# Design review: a minibinder for a Chloroflexota TRASH domain-containing protein

Target sequence: MSSQFDRIFEIAEKNEIDPVCGMSVNPDQPSGGSHLHQGTIYYFCANSCRIKFSESPVYFLENFGKHGH

Starting binder: SLKKLLIAAEFVEEIFEEYKDFLGDDAREFVEEVKELLEELAEKLSEKDFRRFVRAVKKQLRRIKRKNRKNKKRFKKAAKKYFKELRDAIKEAQ

The two are predicted to dock like this:
């Protein structure tokens, strides 16, 4: 569809990925805030995602890799 | 096409005014690099996608400045890397 430009916009926007739900998040204004885990800051689309991550960060990081197929 | 060139010109002027105090003598070279990116994409993108691209660049440059507020050499290095990544992606989209 617009796949030839998708990489240009990925680079231009440089959004982060919510490790709980997989959604794209603007790190300047993350709707769900941010959370520091072992020296890395993660960003969230919703407060519920941030709370879930803070309670079980290892689970979501392990499943984030499997979820991001 | 004329609309995209007007959008680019307004953005280039906005970027110069926003960054001239921070960058001093380097501001014109910085703005020229932004202008070259926009002119190249103006020929390739729809007006909608071009407006989206301009908005994205504006936001990302502000992020880079915030991270490097007290070190303009670091800002310039990060911005130059960002522009190079964009130029490479534009070439690959041919």
């Amino acid at each position: 569809m617009s796949s030839q430009f998708d990489r240009i916009f990925e680079i231009a926007e440089k959004n982060e990925i919510d490790p709980v739900c997989g959604m794209s998040v603007n790190p300047d204004q993350p709707s769900g805030g941010s959370h520091l885990h072992q020296g890395t800051i993660y960003y969230f689309c919703a407060n519920s995602c941030r709370i879930k991550f803070s309670e079980s960060p290892v689970y979501f990081l392990e499943n984030f890799g499997k979820h991001g197929h | 096409s004329l609309k995209k060139l007007l959008i680019a010109a307004e953005f280039v002027e906005e970027i110069f005014e926003e960054y001239k105090d921070f960058l001093g003598d380097d501001a014109r070279e910085f703005v020229e690099e932004v202008k070259e990116l926009l002119e190249e994409l103006a020929e390739k993108l729809s007006e909608k996608d071009f407006r989206r691209f301009v908005r994205a660049v504006k936001k990302q440059l502000r992020r880079i400045k915030r991270k490097n507020r007290k070190n303009k050499k670091r800002f310039k290095k990060a911005a130059k890397k960002y522009f190079k990544e964009l130029r490479d992606a534009i070439k690959e989209a041919q």

All structures and binding effects here are computed, not measured, and may be mistaken.

## 1. A93S

A93S, near the end of the binder's fourth helix, leaves the modelled interaction about the same. Serine adds a hydroxyl to a small side chain, but neither version can be placed reliably on the target. The starting design remains the running best.

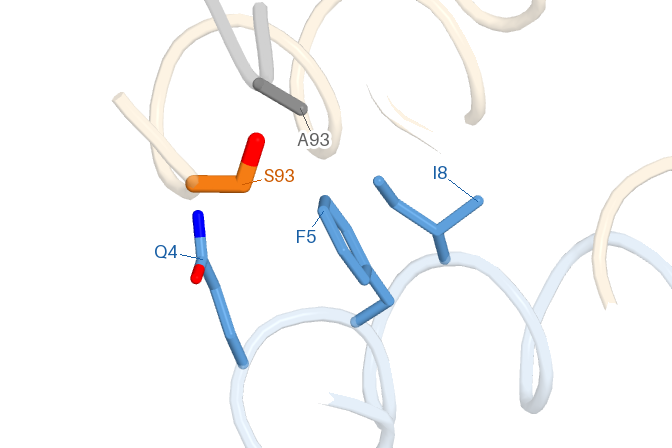
A93S near target Q4, F5 and I8, with the old side chain gray, the new one orange and target residues blue. Here and below, any dashes link polar atoms that lie close in one sampled model; a bond that most other predictions lack is treated as absent in the text.

## 2. L41I

L41I, in binder helix 2, makes no appreciable difference to the calculation and is not kept. The edit moves a branch closer to the backbone while preserving size and hydrophobicity. The binding mode stays uncertain.

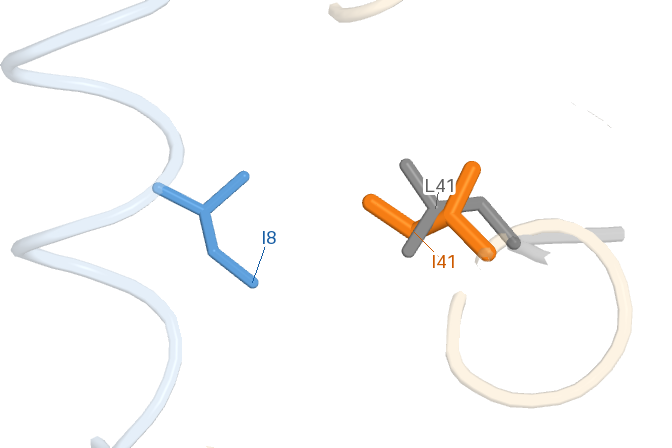
L41I beside target I8, with the old binder laid onto the new pose.

## 3. L86I

With L86I in helix 4, predicted stability is essentially unchanged. This is the same exchange of isomers, and again there is no dependable pose in which to compare their fit. Leucine stays.

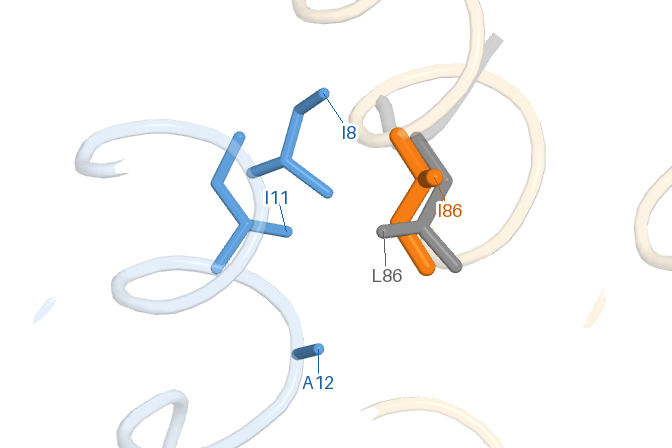
L86I with target I8, I11 and A12, the old binder overlaid on the new pose.

## 4. R63W

R63W, in helix 3, is neither favored nor disfavored by the calculation, and is set aside. Trading a flexible cation for a large aromatic ring is drastic, but a tie between two poorly placed binders says little about what the position needs.

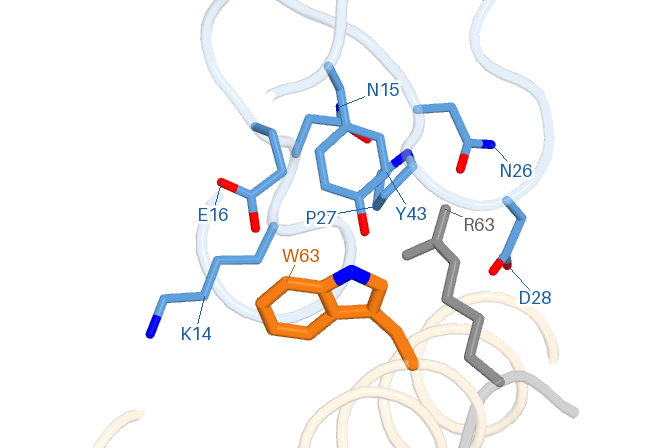
R63W among target residues including N15, P27 and D28.

## 5. A89W

A89W, in helix 4, weakens the modelled interaction, so alanine stays. An indole may be too bulky where a methyl group sat, though both poses are too uncertain to identify a clash.

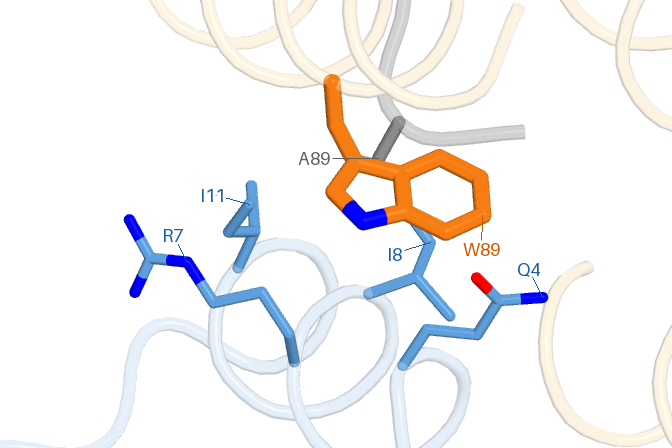
A89W near target Q4, R7, I8 and I11.

## 6. F53Y

The calculation disfavors F53Y in helix 3, and the edit is dropped. Tyrosine keeps the ring and adds a hydroxyl, which could be costly to bury without a partner. No reliable pose is available to check that idea.

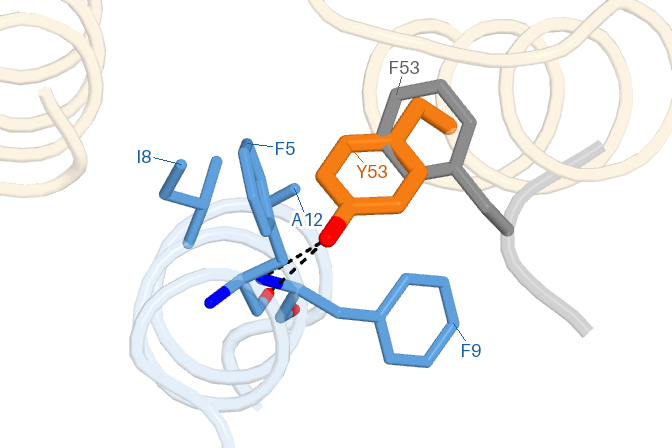
F53Y with target F5, I8, F9 and A12.

## 7. F53H

F53H, at the same position, is predicted to destabilize the complex. Placement is still unresolved, but one replacement is larger than phenylalanine, the other smaller, and both are more polar. That suggests a preference for a nonpolar side chain, and the binder keeps F53.

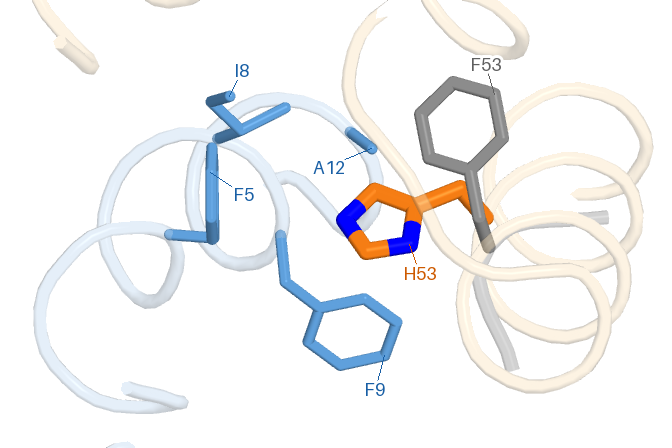
F53H with target F5, I8, F9 and A12.

## 8. I90L

With I90L in helix 4, the modelled interaction gets stronger. The binder now has a credible pose, in which its L90 rests against target I8. Leucine branches farther from the backbone and suits helices better than isoleucine, so it may improve either this hydrophobic contact or the helix that presents it. The uncertain earlier pose leaves both explanations open. This design becomes the running best.

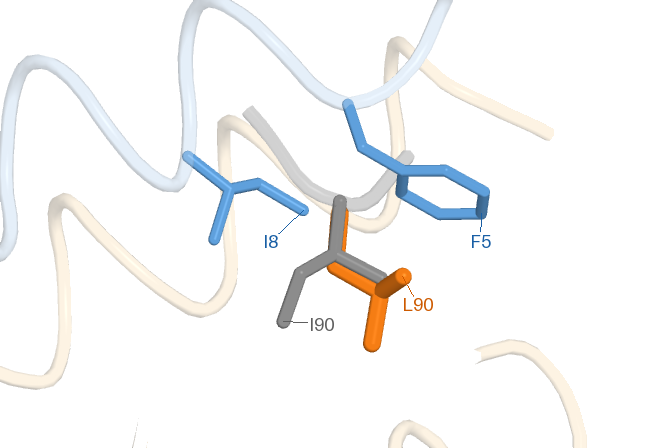
I90L near target F5 and I8, with the old binder laid onto the new pose.

## 9. N68Y

N68Y, in the loop between binder helices 3 and 4, is predicted to stabilize the complex greatly. The asparagine lay against target G22 and hydrogen-bonded to its backbone. The tyrosine instead leans on target T40, a strand residue whose methyl group can suit an aromatic face.

The pose shifts as well. Binder K59 gains a salt bridge to target D28, while binder R63 exchanges its hydrogen bond to the backbone of target N15 for bonds to the N15 side chain and the K14 backbone. Binder L45 leaves target F9, and binder Q60 loses its hydrogen bond to target S24. The gain probably reflects this whole rearrangement as well as the ring's own contact. N68Y joins I90L in the running best.

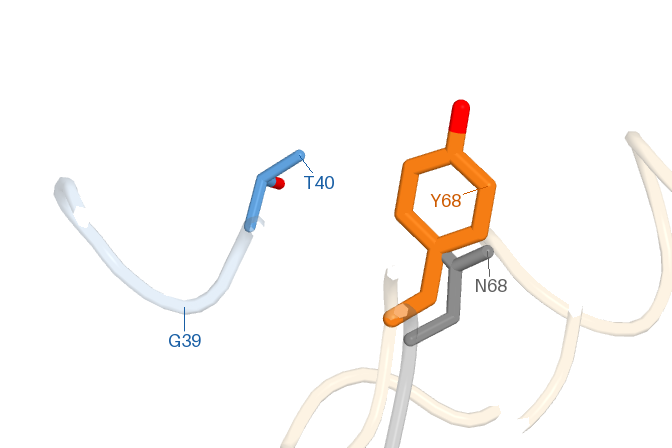
N68Y beside target G39 and T40, with the old binder laid onto the new pose.

## 10. Q60R

Q60R, in helix 3, is disfavored by the calculation. Arginine preserves the glutamine's hydrogen bond to the backbone of target K14 and adds a salt bridge to target E16, and binder L45 regains target F9. However, binder K59 loses its bridge to target D28, and binder R63 its bond to the K14 backbone. Another long cation on this already basic helix may unsettle its neighbors at a cost the new pair cannot repay. Q60 is retained.

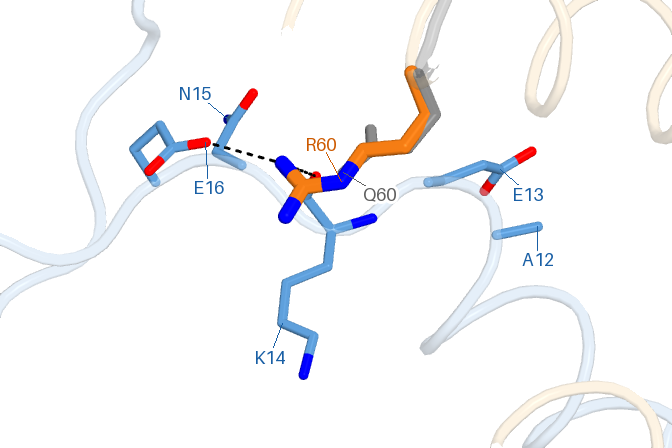
Q60R alongside target K14, N15 and E16.

## 11. K44F

K44F, in helix 2, leaves predicted stability about where it was. Both side chains touch target F5, and the variant also brings binder L45 against target F9. The lysine's aliphatic stem may already supply most of the useful contact, leaving little for a ring to add. The running best is unchanged.

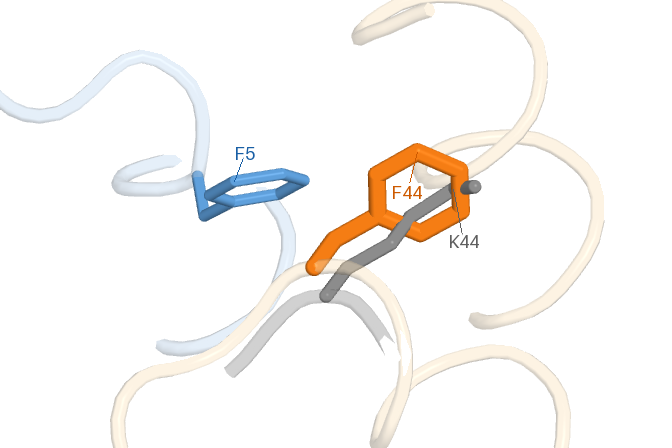
K44F next to target F5.

## 12. E85W

The modelled interaction becomes much weaker with E85W in helix 4. The glutamate does two jobs, lying against target I11 and pairing its charge with target K14. Tryptophan keeps the I11 contact and reaches target I17 and G22, but cannot form the salt bridge.

The pose moves, breaking the binder K59 bridge to target D28 and the bonds from binder Q60 and R63 to the target K14 backbone. New contacts of binder Q60 with target N15 and binder L45 with target F9 apparently fail to compensate. The extra hydrophobic surface seems worth less than the polar network it displaces, and E85 stays.

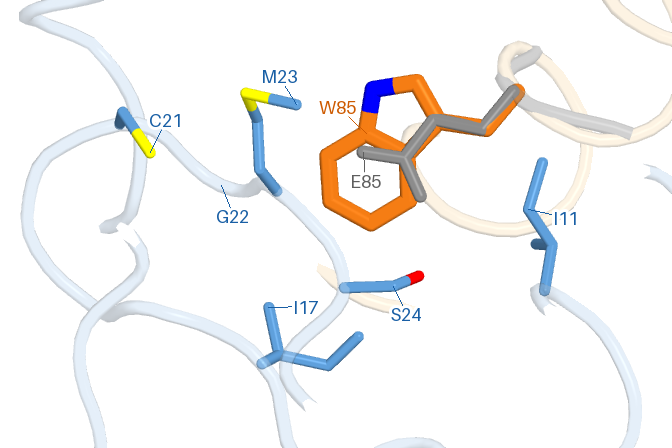
E85W with target I11, I17 and G22, the old binder overlaid on the new pose.

## 13. K59N

K59N, in helix 3, is strongly disfavored by the calculation and is discarded. Lysine reaches target D28 to form a salt bridge, whereas the shorter, neutral asparagine finds no lasting partner. Hydrogen bonds from binder Q60 to the target K14 backbone and from binder R74 to target T40 also disappear. The charge pair thus appears to help steady contacts beyond its own.

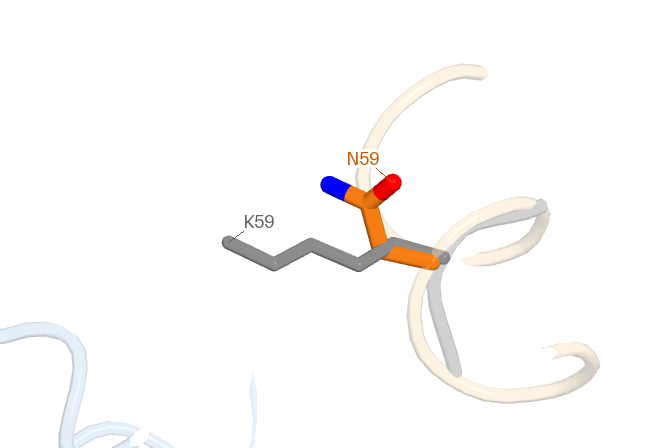
K59N, with the old binder laid onto the new pose and no target residue close enough to be drawn.

## 14. A93F

A93F, at the end of helix 4, has little net effect on the modelled interaction. Alanine already touches target F5. Phenylalanine extends the contact to target Q4, but binder A89, a turn away, loses touch with target I8. The larger ring seems to trade one contact for another, and it is not adopted.

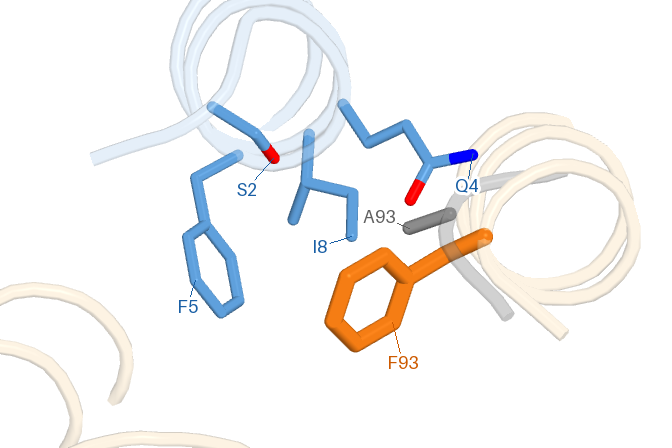
A93F near target Q4, F5 and I8.

## 15. E92A

The calculation is indifferent to E92A in helix 4. Neither glutamate nor alanine holds a persistent contact with the target, so the lost charge had no evident job at the interface. The running best keeps E92.

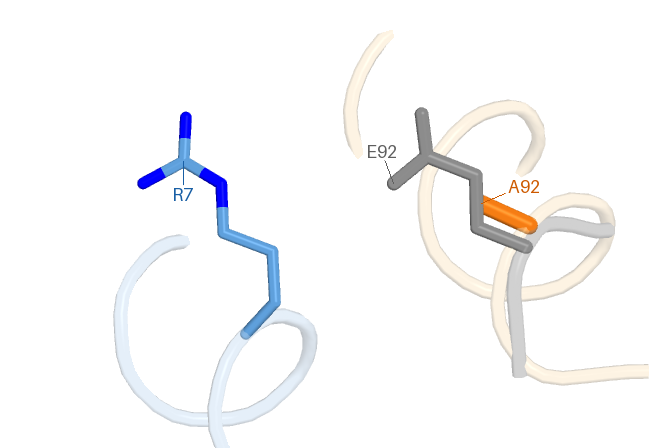
E92A near target R7.

## 16. K67R

K67R, at the end of helix 3, is predicted to destabilize the complex sharply. The lysine lies against target E16 and T40, forms a salt bridge to E16, and hydrogen-bonds to the backbone of target I41, including through its own main chain.

Arginine retains the bridge, the T40 contact and a bond to the I41 backbone. It loses the close fit against E16 and the main-chain-to-main-chain bond, and neighboring binder R66 lets go of the target P27 backbone. The broader guanidinium group may push this segment out of position despite carrying the same charge. K67 stays.

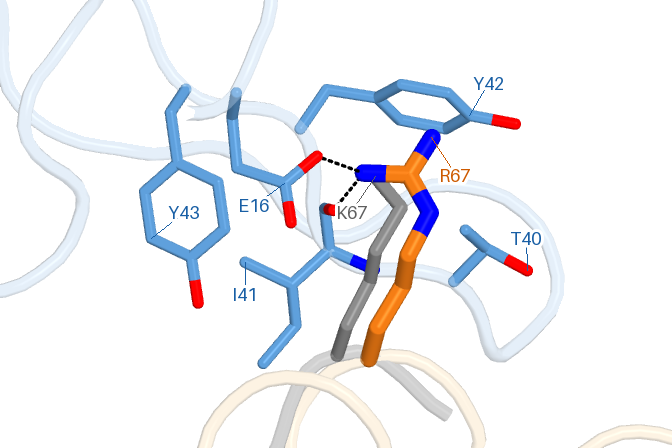
K67R with target E16, T40 and I41.

## 17. R66W

R66W, in helix 3, makes the modelled interaction far weaker. The arginine forms a salt bridge with target D28 and hydrogen bonds with target Y43 and the P27 backbone. With tryptophan, the binder can no longer be placed reliably. A rigid, neutral ring is unlikely to serve all these polar partners, though lost bonds cannot be separated from added bulk here. The edit is not carried forward.

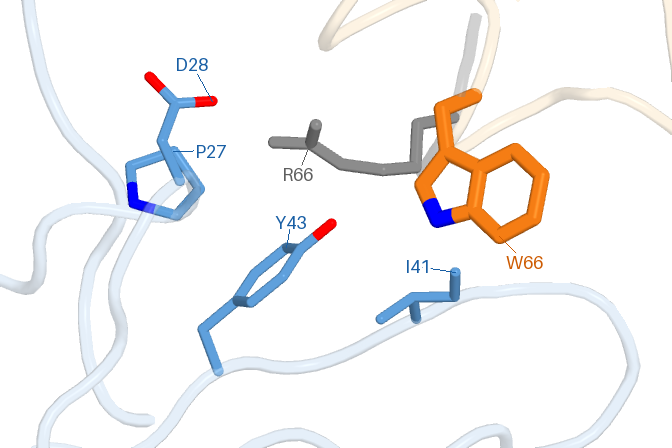
R66W near target P27, D28 and Y43, with the variant laid onto the earlier pose.

## 18. K67A

K67A is heavily disfavored by the calculation. Alanine maintains none of the lysine's contacts with target E16, T40 and I41. The pose shifts, separating binder K59 from target D28, binder Q60 from the target K14 backbone, and binder R63 from target P27. Together with step 16, this suggests that the site needs both lysine's charged reach and its slim shape. K67 is retained.

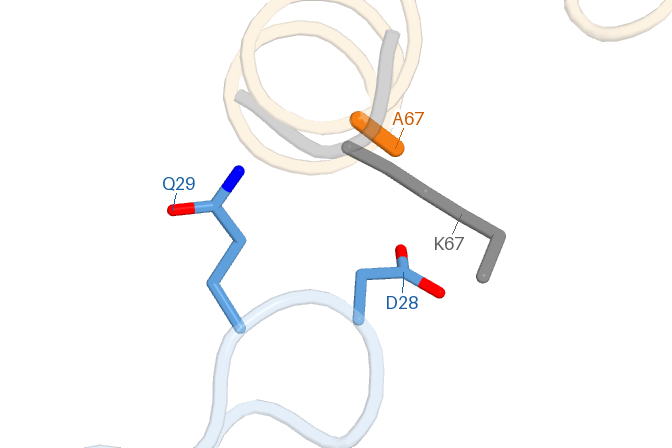
K67A with target D28 and Q29, the old binder overlaid on the new pose.

## The resulting design

The overall best is the design from step 9, carrying I90L and N68Y. It has a confidently modelled interface and is strongly favored over the start by the calculation.

Final binder: SLKKLLIAAEFVEEIFEEYKDFLGDDAREFVEEVKELLEELAEKLSEKDFRRFVRAVKKQLRRIKRKYRKNKKRFKKAAKKYFKELRDALKEAQ

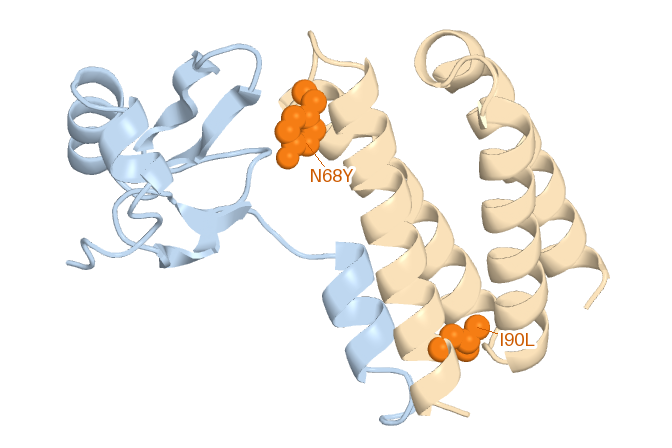
The whole final complex, with the target pale blue, the binder pale orange and side chains that differ from the start as orange spheres.

## What this target wants

The predictions favor nonpolar cover for target F5, I8, F9, I11 and A12. Binder F53 meets I8, F9 and A12, while binder Y82, L86, A89 and L90 line the same target helix. Leucine is preferred to isoleucine at binder position 90. More polar rings at 53 and tryptophan at 89 are disfavored, although they were tried only before a reliable pose emerged.

Along the target's loops and strands, the predictions favor precisely placed polar groups. Binder K59, R63 and R66 supply long cations for target D28, and binder K67 links target E16 to the I41 backbone. Binder Q60 offers a neutral hydrogen bond to the target K14 backbone, while binder E85 pairs with the K14 side chain. Tyrosine at binder position 68, against target T40, accompanies the largest predicted gain.

The edits to avoid are those that disturb this network in the models: shortening and neutralizing binder K59 or K67, putting arginine at 60 or 67, and putting tryptophan at 66 or 85. Binder positions 44, 92 and 93 tolerate the edits tried, with no predicted benefit. An added contact is best judged alongside what the rest of the interface gives up for it.